Q: The target is a bacterial DUF1330 domain-containing protein: MSAYVIVEVTVTNPEPYAGYRDLATASVARHGGRFLVRGGQTTTLEGGWQPERFVVIEFPSVEAARAFYYSDDYQEALKVRLANSTGRAFIVEGVAPPA

The starting nanobody, numbered sequentially along its chain, is: EVQLVESGGGLVQPGGSLRLSCAASGRSISTFLLAWYRQAPGKGRELVAGITTKGSTFYADSVKGRFTISRDNAKNTLYLQMNSLRPEDTAVYYCAAYDISLGPISRNPYGPKSYWGQGTLVTVSS

This is the structural model for those sequences.
């Protein structure tokens, strides 16, 4: 079953953050991930909350998503993101594909 | 503070090779995530390759198998070996260093910085 790394982020330093985005693109590709949402426009429907930047990355499994997140290459890129933004990230499992 | 100076660019025919160097001064690069970026005329800057403090590498799809990034912490130098060059590799190449020894500094406006060189031109044409 697919798994999704979801990142909600507020950018505090745009130039170094843009450098991170490029590093993350290369790391995601190396580990078999695919961006489904990458900073697309959001429309708030309820709750009054709107993320500044929202990212969804698809992986073939939770194990693949974890391997990406904890990899040496992503962990160093992540330090650049954490120094230049605030936010939160988590993994969510997708539904089983139709039979 | 760290200063980065690229060298090794030049004119080369398609299929040729070049080796770029990025000499760092001011601080050791051993705690830096290092990368090469490039900017072609009329285009935005894009990542070419990166290398972690532990030596793990990652590459843009367009250069995989042709370019090799490496670092020599003792010489304080980052390298890019470029083989099988194509006209679309023509760009100004920039060395970048990200200081990842610092954690997130939410109250410090001078949090972890990126450092950039001035660039070296690579032209691939017949």
């Amino acid at each position: 079953m697919s798994a999704y790394v979801i990142v909600e982020v507020t950018v505090t330093n745009p130039e170094p953050y843009a450098g991170y985005r490029d590093l993350a693109t290369a790391s995601v590709a190396r580990h078999g991930g695919r961006f489904l949402v990458r900073g697309g426009q959001t429309t708030t429907l309820e709750g009054g909350w709107q993320p500044e930047r929202f990212v969804v990355i698809e992986f073939p499994s939770v194990e693949a998503a974890r391997a990406f997140y904890y990899s040496d290459d992503y962990q160093e890129a992540l330090k650049v993101r954490l120094a230049n933004s605030t936010g939160r990230a988590f993994i969510v499992e997708g539904v089983a594909p139709p039979a | 503070e760290v200063q980065l100076v690229e060298s090794g660019g030049g004119l080369v025919q398609p299929g040729g090779s070049l080796r770029l160097s990025c000499a760092a001064s001011g601080r050791s690069i051993s705690t830096f995530l290092l990368a090469w970026y490039r900017q072609a005329p009329g285009k935005g800057r894009e990542l070419v390759a990166g290398i972690t403090t532990k030596g793990s590498t990652f590459y843009a799809d367009s250069v995989k198998g042709r370019f090799t990034i490496s670092r020599d912490n003792a010489k304080n130098t980052l390298y890019l070996q470029m083989n099988s060059l194509r006209p679309e590799d023509t760009a100004v190449y920039y060395c970048a260093a990200y200081d990842i020894s610092l954690g997130p500094i939410s109250r410090n406006p001078y949090g972890p910085k990126s450092y950039w060189g001035q660039g070296t031109l690579v032209t691939v044409s017949s």

All structures and binding outcomes here are computed predictions, with no experiment behind them.

The first round pairs T53Q with F58Y in CDR2. Binder T53 hydrogen-bonds to target E76, and binder F58 rests against target L23, A26 and D73. Would ordering this pair give me a better binder?

A: No, a far worse one is predicted. No reliable bound arrangement emerges, so contacts cannot show which mutation is responsible. The start remains the working design.

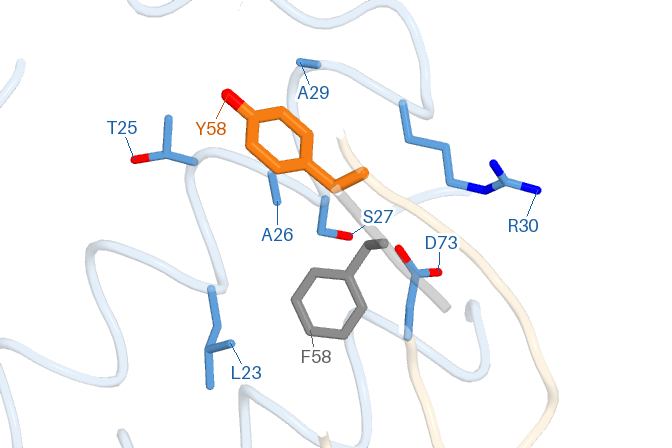
F58Y is shown with target L23, A26 and D73, the old side chain gray, the new one orange and target residues blue. Each close-up shows one of several predicted models, with close polar atoms joined by dashes; some don't hold up in repeat predictions, and the text doesn't count them.

Q: L33 in CDR1 touches target E76, and P104 in CDR3 touches target L82. With L33K and P104L, would the complex be more or less stable?

A: Much less stable, as modelled. The binder's placement is uncertain, and the two effects cannot be separated.

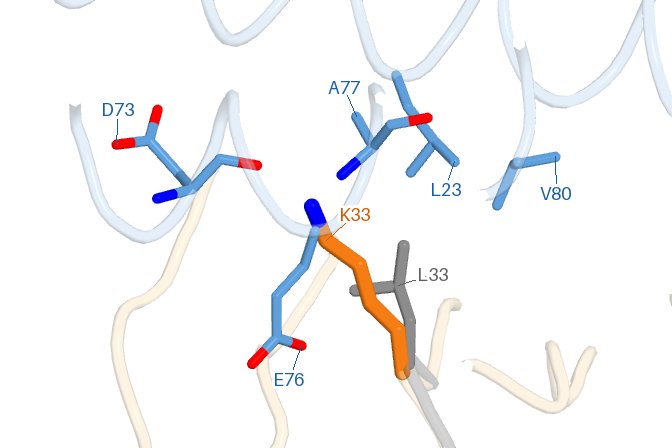
L33K is overlaid on the earlier pose near target L23, E76 and V80.

Q: T52 in CDR2 hydrogen-bonds to target D72 and also contacts D73 and E76. Does the nanobody bind better with T52R?

A: No, predicted binding is far worse, with no dependable pose. Arginine complements the acidic patch in charge but may be too large for this spot.

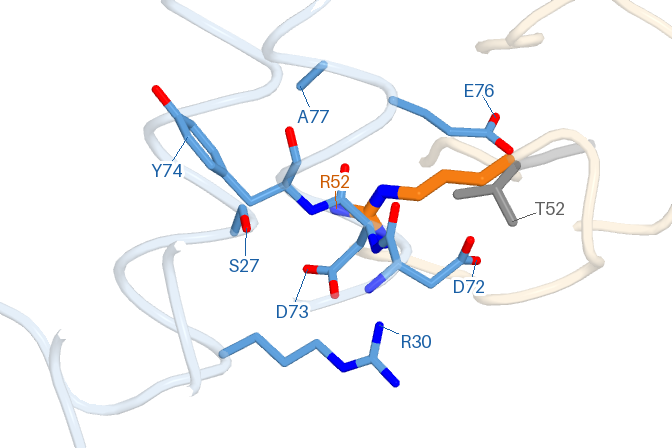
T52R is overlaid on the earlier pose near target D72, D73 and E76.

Q: Binder K54 leans on target D72. Does K54S leave binding better or worse than in the working design?

A: Far worse, by prediction. No clear pose emerges, though losing a long, positive side chain beside an aspartate is a plausible cause.

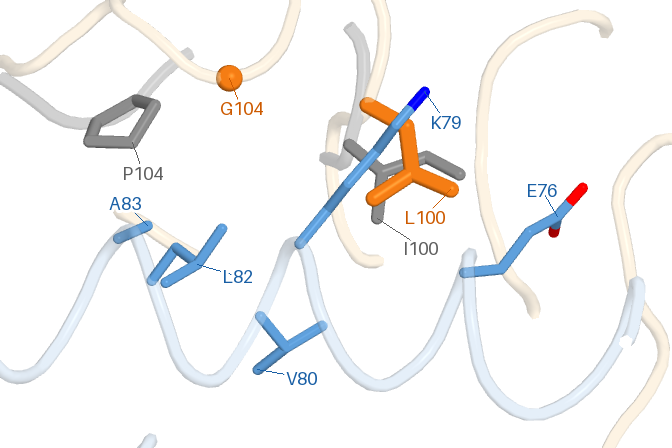
I100L and P104G are shown with target E76, K79 and L82.

Q: Set K54S aside as the fifth round, since the fourth falls between it and T52R. In CDR3, I100 contacts target E76 and K79, while binder P104 meets target L82. Would I100L with P104G give me a better binder?

A: No, a worse one is predicted. With the placement unresolved, contacts offer no explanation. Neither this pair nor K54S is kept.

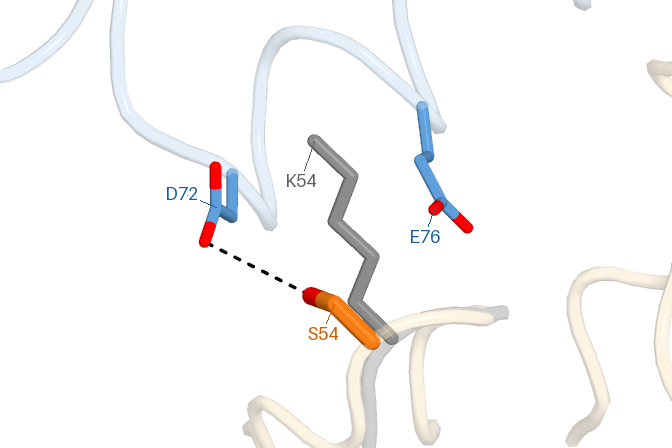
K54S is shown with target D72 and E76.

Q: Y59 in CDR2 grazes target A26, and Y98 in CDR3 lies against target L23 and V80. Would Y59F with Y98L make the complex more or less stable?

A: Much less stable in the prediction, with no settled pose. Leucine may cover that hydrophobic surface poorly, but Y59F could also contribute.

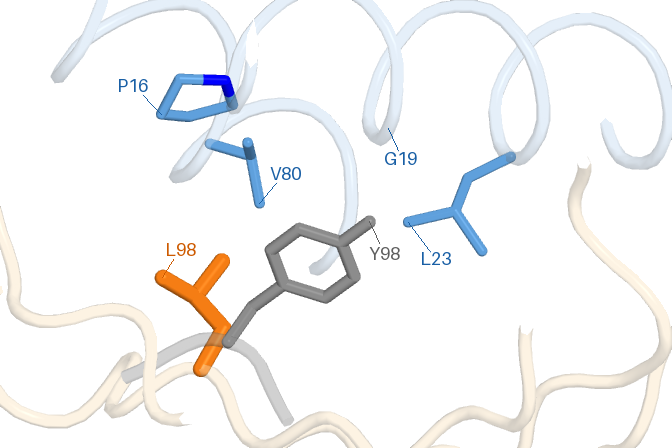
Y98L is shown with target P16, L23 and V80.

Q: S114 in CDR3 only brushes target P16. Does the nanobody bind better with S114R?

A: Yes, predicted binding improves, and S114R joins the working design. The arginine forms salt bridges with target E15 and D22 and hydrogen-bonds to the E15 backbone. Its reach and charge probably suit this acidic patch. Framework Y37 also moves its hydrogen bond from the target's G19 backbone to D22.

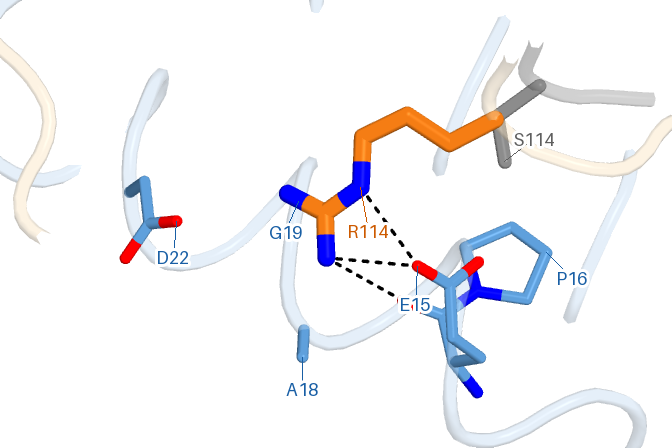
S114R is shown with target E15, P16 and D22.

Q: G103 in CDR3 scarcely reaches target A83. Tell me whether G103S leaves binding better or worse.

A: Neither; predicted binding is about equal. Serine finds no lasting target contact, which may explain the indifference. It is not kept.

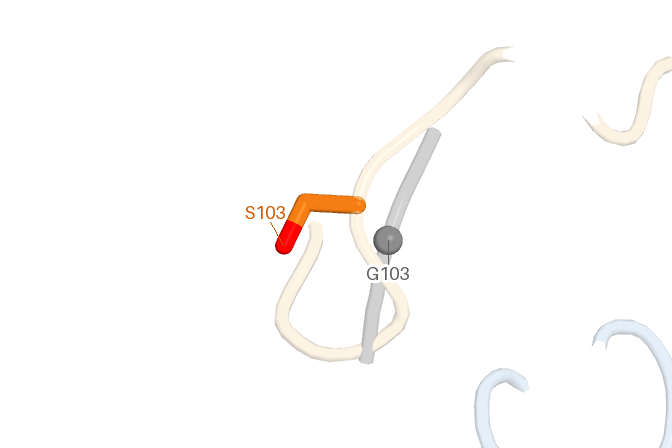
G103S is shown with no target residue close enough to draw.

Q: Binder I100 contacts target E76 and K79, and binder G103 skims target A83. Would ordering I100L with G103R give me a better binder?

A: Yes, a better one is predicted, and both carry forward. Leucine keeps the same partners, while arginine makes no steady contact. Elsewhere, binder S56 gains target D73 and binder F58 gains target S27, but binder R114 loses its salt bridge to target D22. These shifts do not clearly explain the gain or credit either mutation.

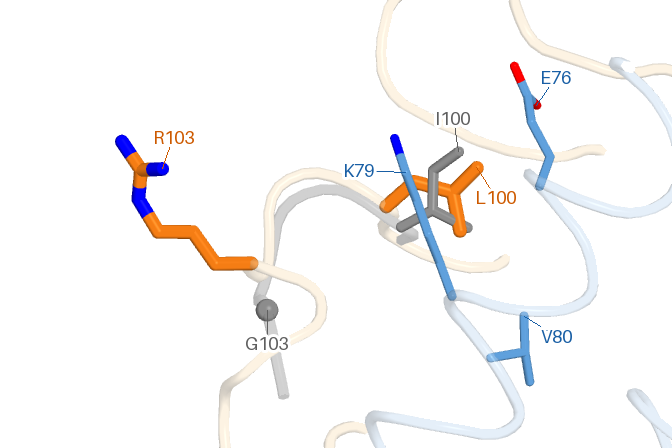
I100L and G103R are shown with target E76, K79 and V80.

Q: Binder F58 now touches target L23, A26, S27 and D73, and binder P104 touches target L82. With F58Y and P104G, would the complex be more or less stable?

A: More stable, as computed, so both are kept. Tyrosine retains the ring's contacts and adds a hydrogen bond to the target's D73 backbone, a possible source of the gain. Glycine has no steady contact, and binder L33 loses target E76. Both mutations appear earlier in losing pairs, so their context seems to matter.

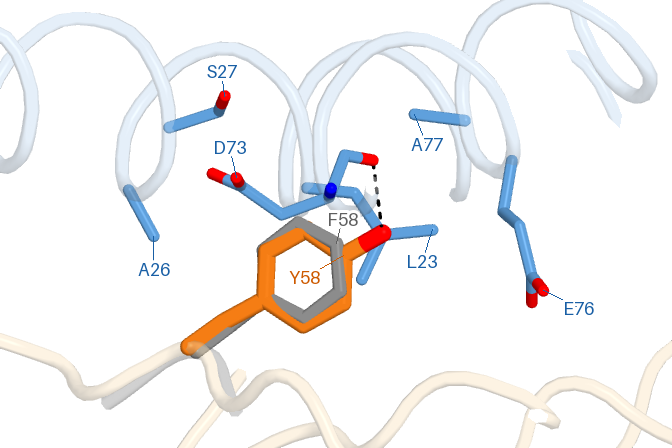
F58Y is shown with target L23, A26, S27 and D73.

Q: Binder T53 hydrogen-bonds to target E76 through both backbone and side chain. Does the nanobody bind better with T53I?

A: No, modelled binding is far worse. Isoleucine keeps the backbone bond and packing but lacks the hydroxyl. Binder T52 and S56 also lose their hydrogen bonds to target D72. That damage apparently outweighs a new salt bridge from binder K54 to D72.

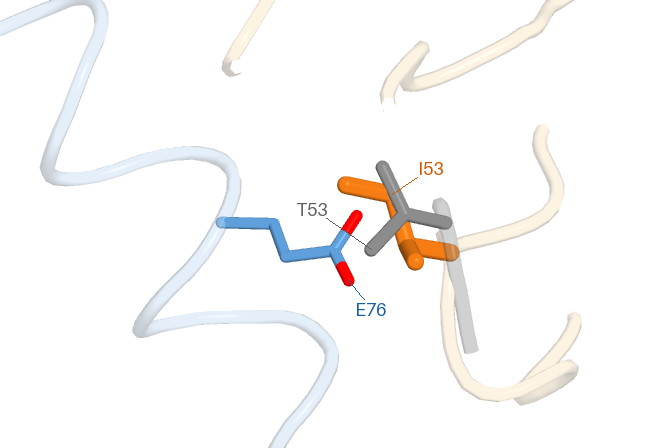
T53I is shown with target E76.

Q: Binder T52 sits against target D72, D73 and E76, and I105 in CDR3 grazes target A83. Does T52R with I105F leave binding better or worse?

A: Far worse, by prediction, with no trustworthy placement. T52R alone also fares badly, making it the likelier cause.

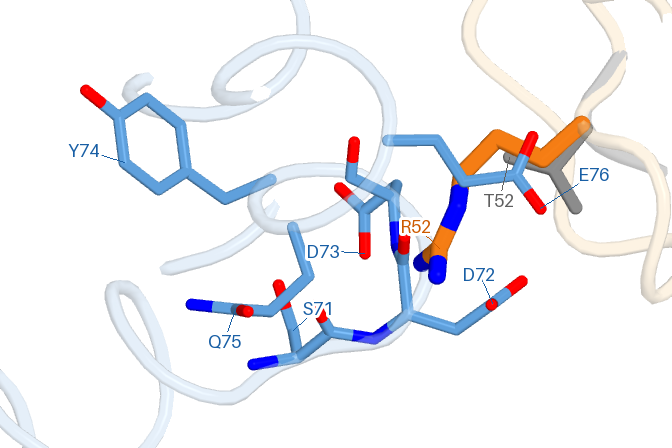
T52R is overlaid on the earlier pose near target D72, D73 and E76.

Q: Binder Y58 bonds to the target's D73 backbone. Binder Y98 now bonds to the target's P16 backbone and touches P16 and V80. Would ordering Y58F with Y98E give me a better binder?

A: No, expect a far worse one. The pose is uncertain, but Y58F removes a bonding hydroxyl and Y98E puts charge by a hydrophobic surface. Either could hurt.

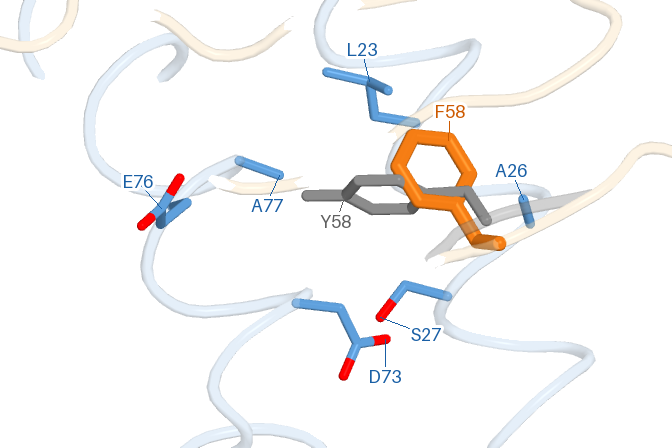
Y58F is overlaid on the earlier pose near target L23, S27 and D73.

Q: Binder Y58 also covers target L23, A26 and S27, while binder R114 pairs with target E15. Would Y58N with R114K make the complex more or less stable?

A: Much less stable, as modelled, and without a convincing pose. Asparagine gives up the ring, while lysine keeps the charge but lacks arginine's broad hydrogen-bonding group. Their shares of the loss are unknown.

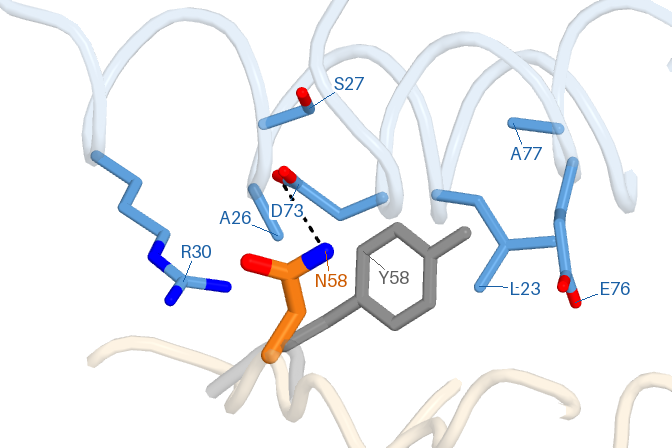
Y58N is shown with target L23, A26, S27 and D73.

Q: Binder L33 now touches target L23. S56 in CDR2 hydrogen-bonds to target D72 and contacts D73. Does the nanobody bind better with L33I and S56V?

A: No, predicted binding is far worse. Isoleucine touches target L23 and E76, but valine keeps only target D73, and binder T52 also lets go of D72. Losing those polar links is the likelier cause, though neither mutation is isolated.

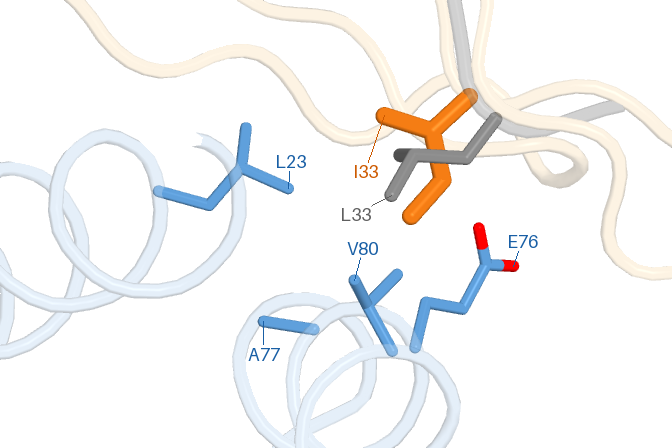
L33I is shown with target L23, E76 and V80.

Q: Binder S56 therefore still bonds to target D72. Tell me whether S56R leaves binding better or worse.

A: Worse, as computed. Arginine touches target D73 and R30, bringing two positive charges together. Binder positions 52 and 56 lose their hydrogen bonds to target D72, although binder K54 gains a salt bridge there. As with valine, the missing small hydroxyl side chain probably matters.

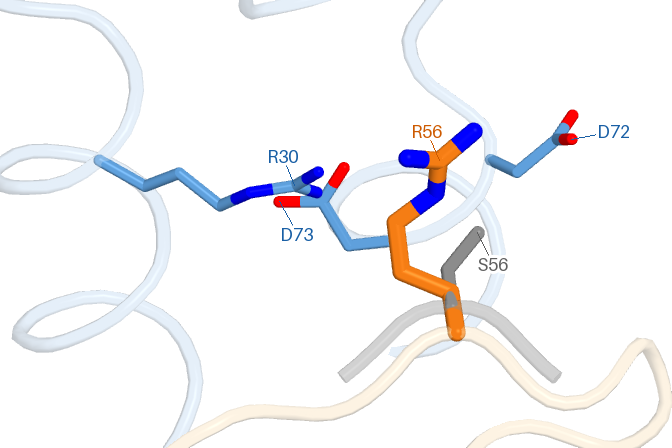
S56R is shown with target R30, D72 and D73.

Q: P112 in CDR3 now has no lasting target contact. Would ordering P112L give me a better binder?

A: Yes, a better one is predicted, and it becomes the working design. Leucine settles against target V80 and A83, and its backbone hydrogen-bonds to target N84. Binder L33 regains target E76. The added contact probably outweighs binder R103 now touching the like-charged target K79.

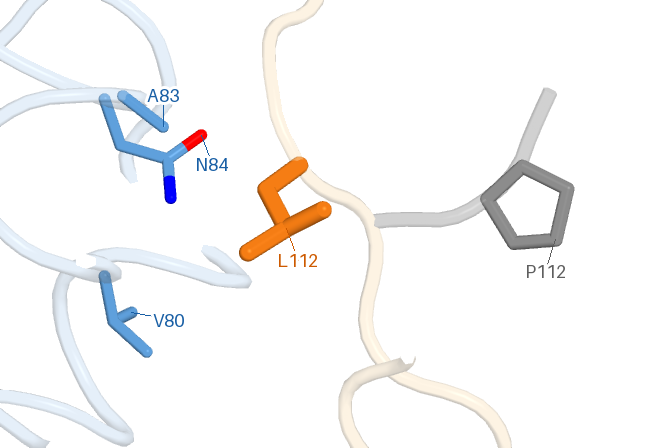
P112L is shown with target V80, A83 and N84, with the old binder overlaid on the new pose.

Q: Binder L100 lies against target E76 and K79. With L100N, would the complex be more or less stable?

A: Much less stable in the prediction, with no reliable pose. Isoleucine and leucine both fit here, suggesting a need for hydrophobic contact with the carbon stretches of those charged side chains.

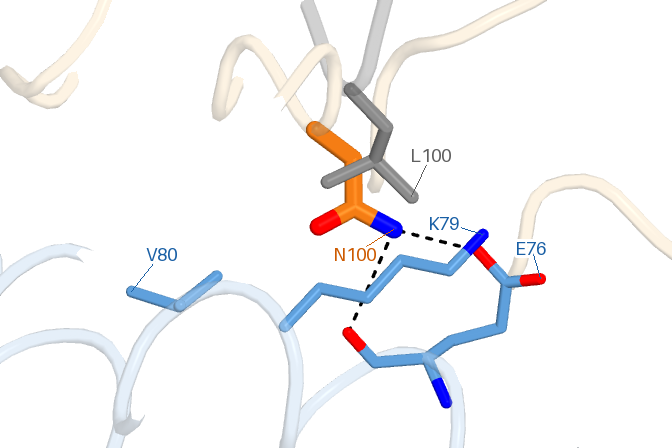
L100N is shown with target E76, K79 and V80.

Q: Which design comes out best?

A: The one carrying F58Y, I100L, G103R, P104G, P112L and S114R. It has a confidently modelled interface and is predicted to bind far better than the start: EVQLVESGGGLVQPGGSLRLSCAASGRSISTFLLAWYRQAPGKGRELVAGITTKGSTYYADSVKGRFTISRDNAKNTLYLQMNSLRPEDTAVYYCAAYDLSLRGISRNPYGLKRYWGQGTLVTVSS

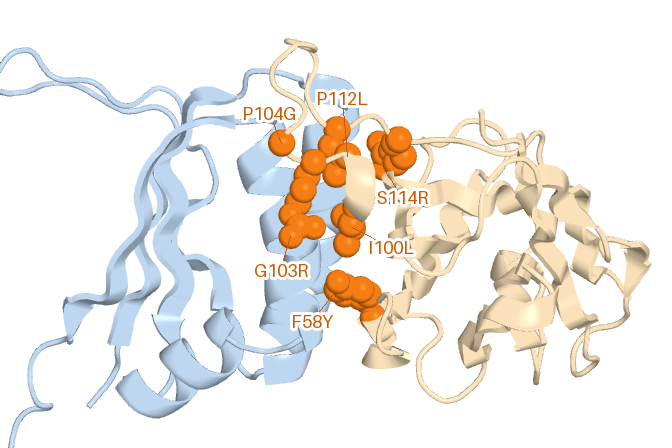
The final complex shows the target in pale blue, the binder in pale orange and the mutated side chains as orange spheres.

Q: What does this target want from a binder?

A: The predictions favor small hydroxyl side chains at binder positions 52, 53 and 56, bonding to target D72 and E76, with lysine retained at 54. They favor tyrosines at binder 58 and 98, which combine packing with hydrogen bonds to the target backbone. In CDR3, they prefer an aliphatic residue at 100, leucine at 112 against target V80 and A83, and arginine at 114 beside target E15.

They argue against arginine at binder 52 or 56 despite the nearby acids, against replacing the bonding CDR2 hydroxyls with hydrophobic groups, and against asparagine at 100. Removing the rings at 58 or 98 also looks risky, though that evidence comes only from paired mutations.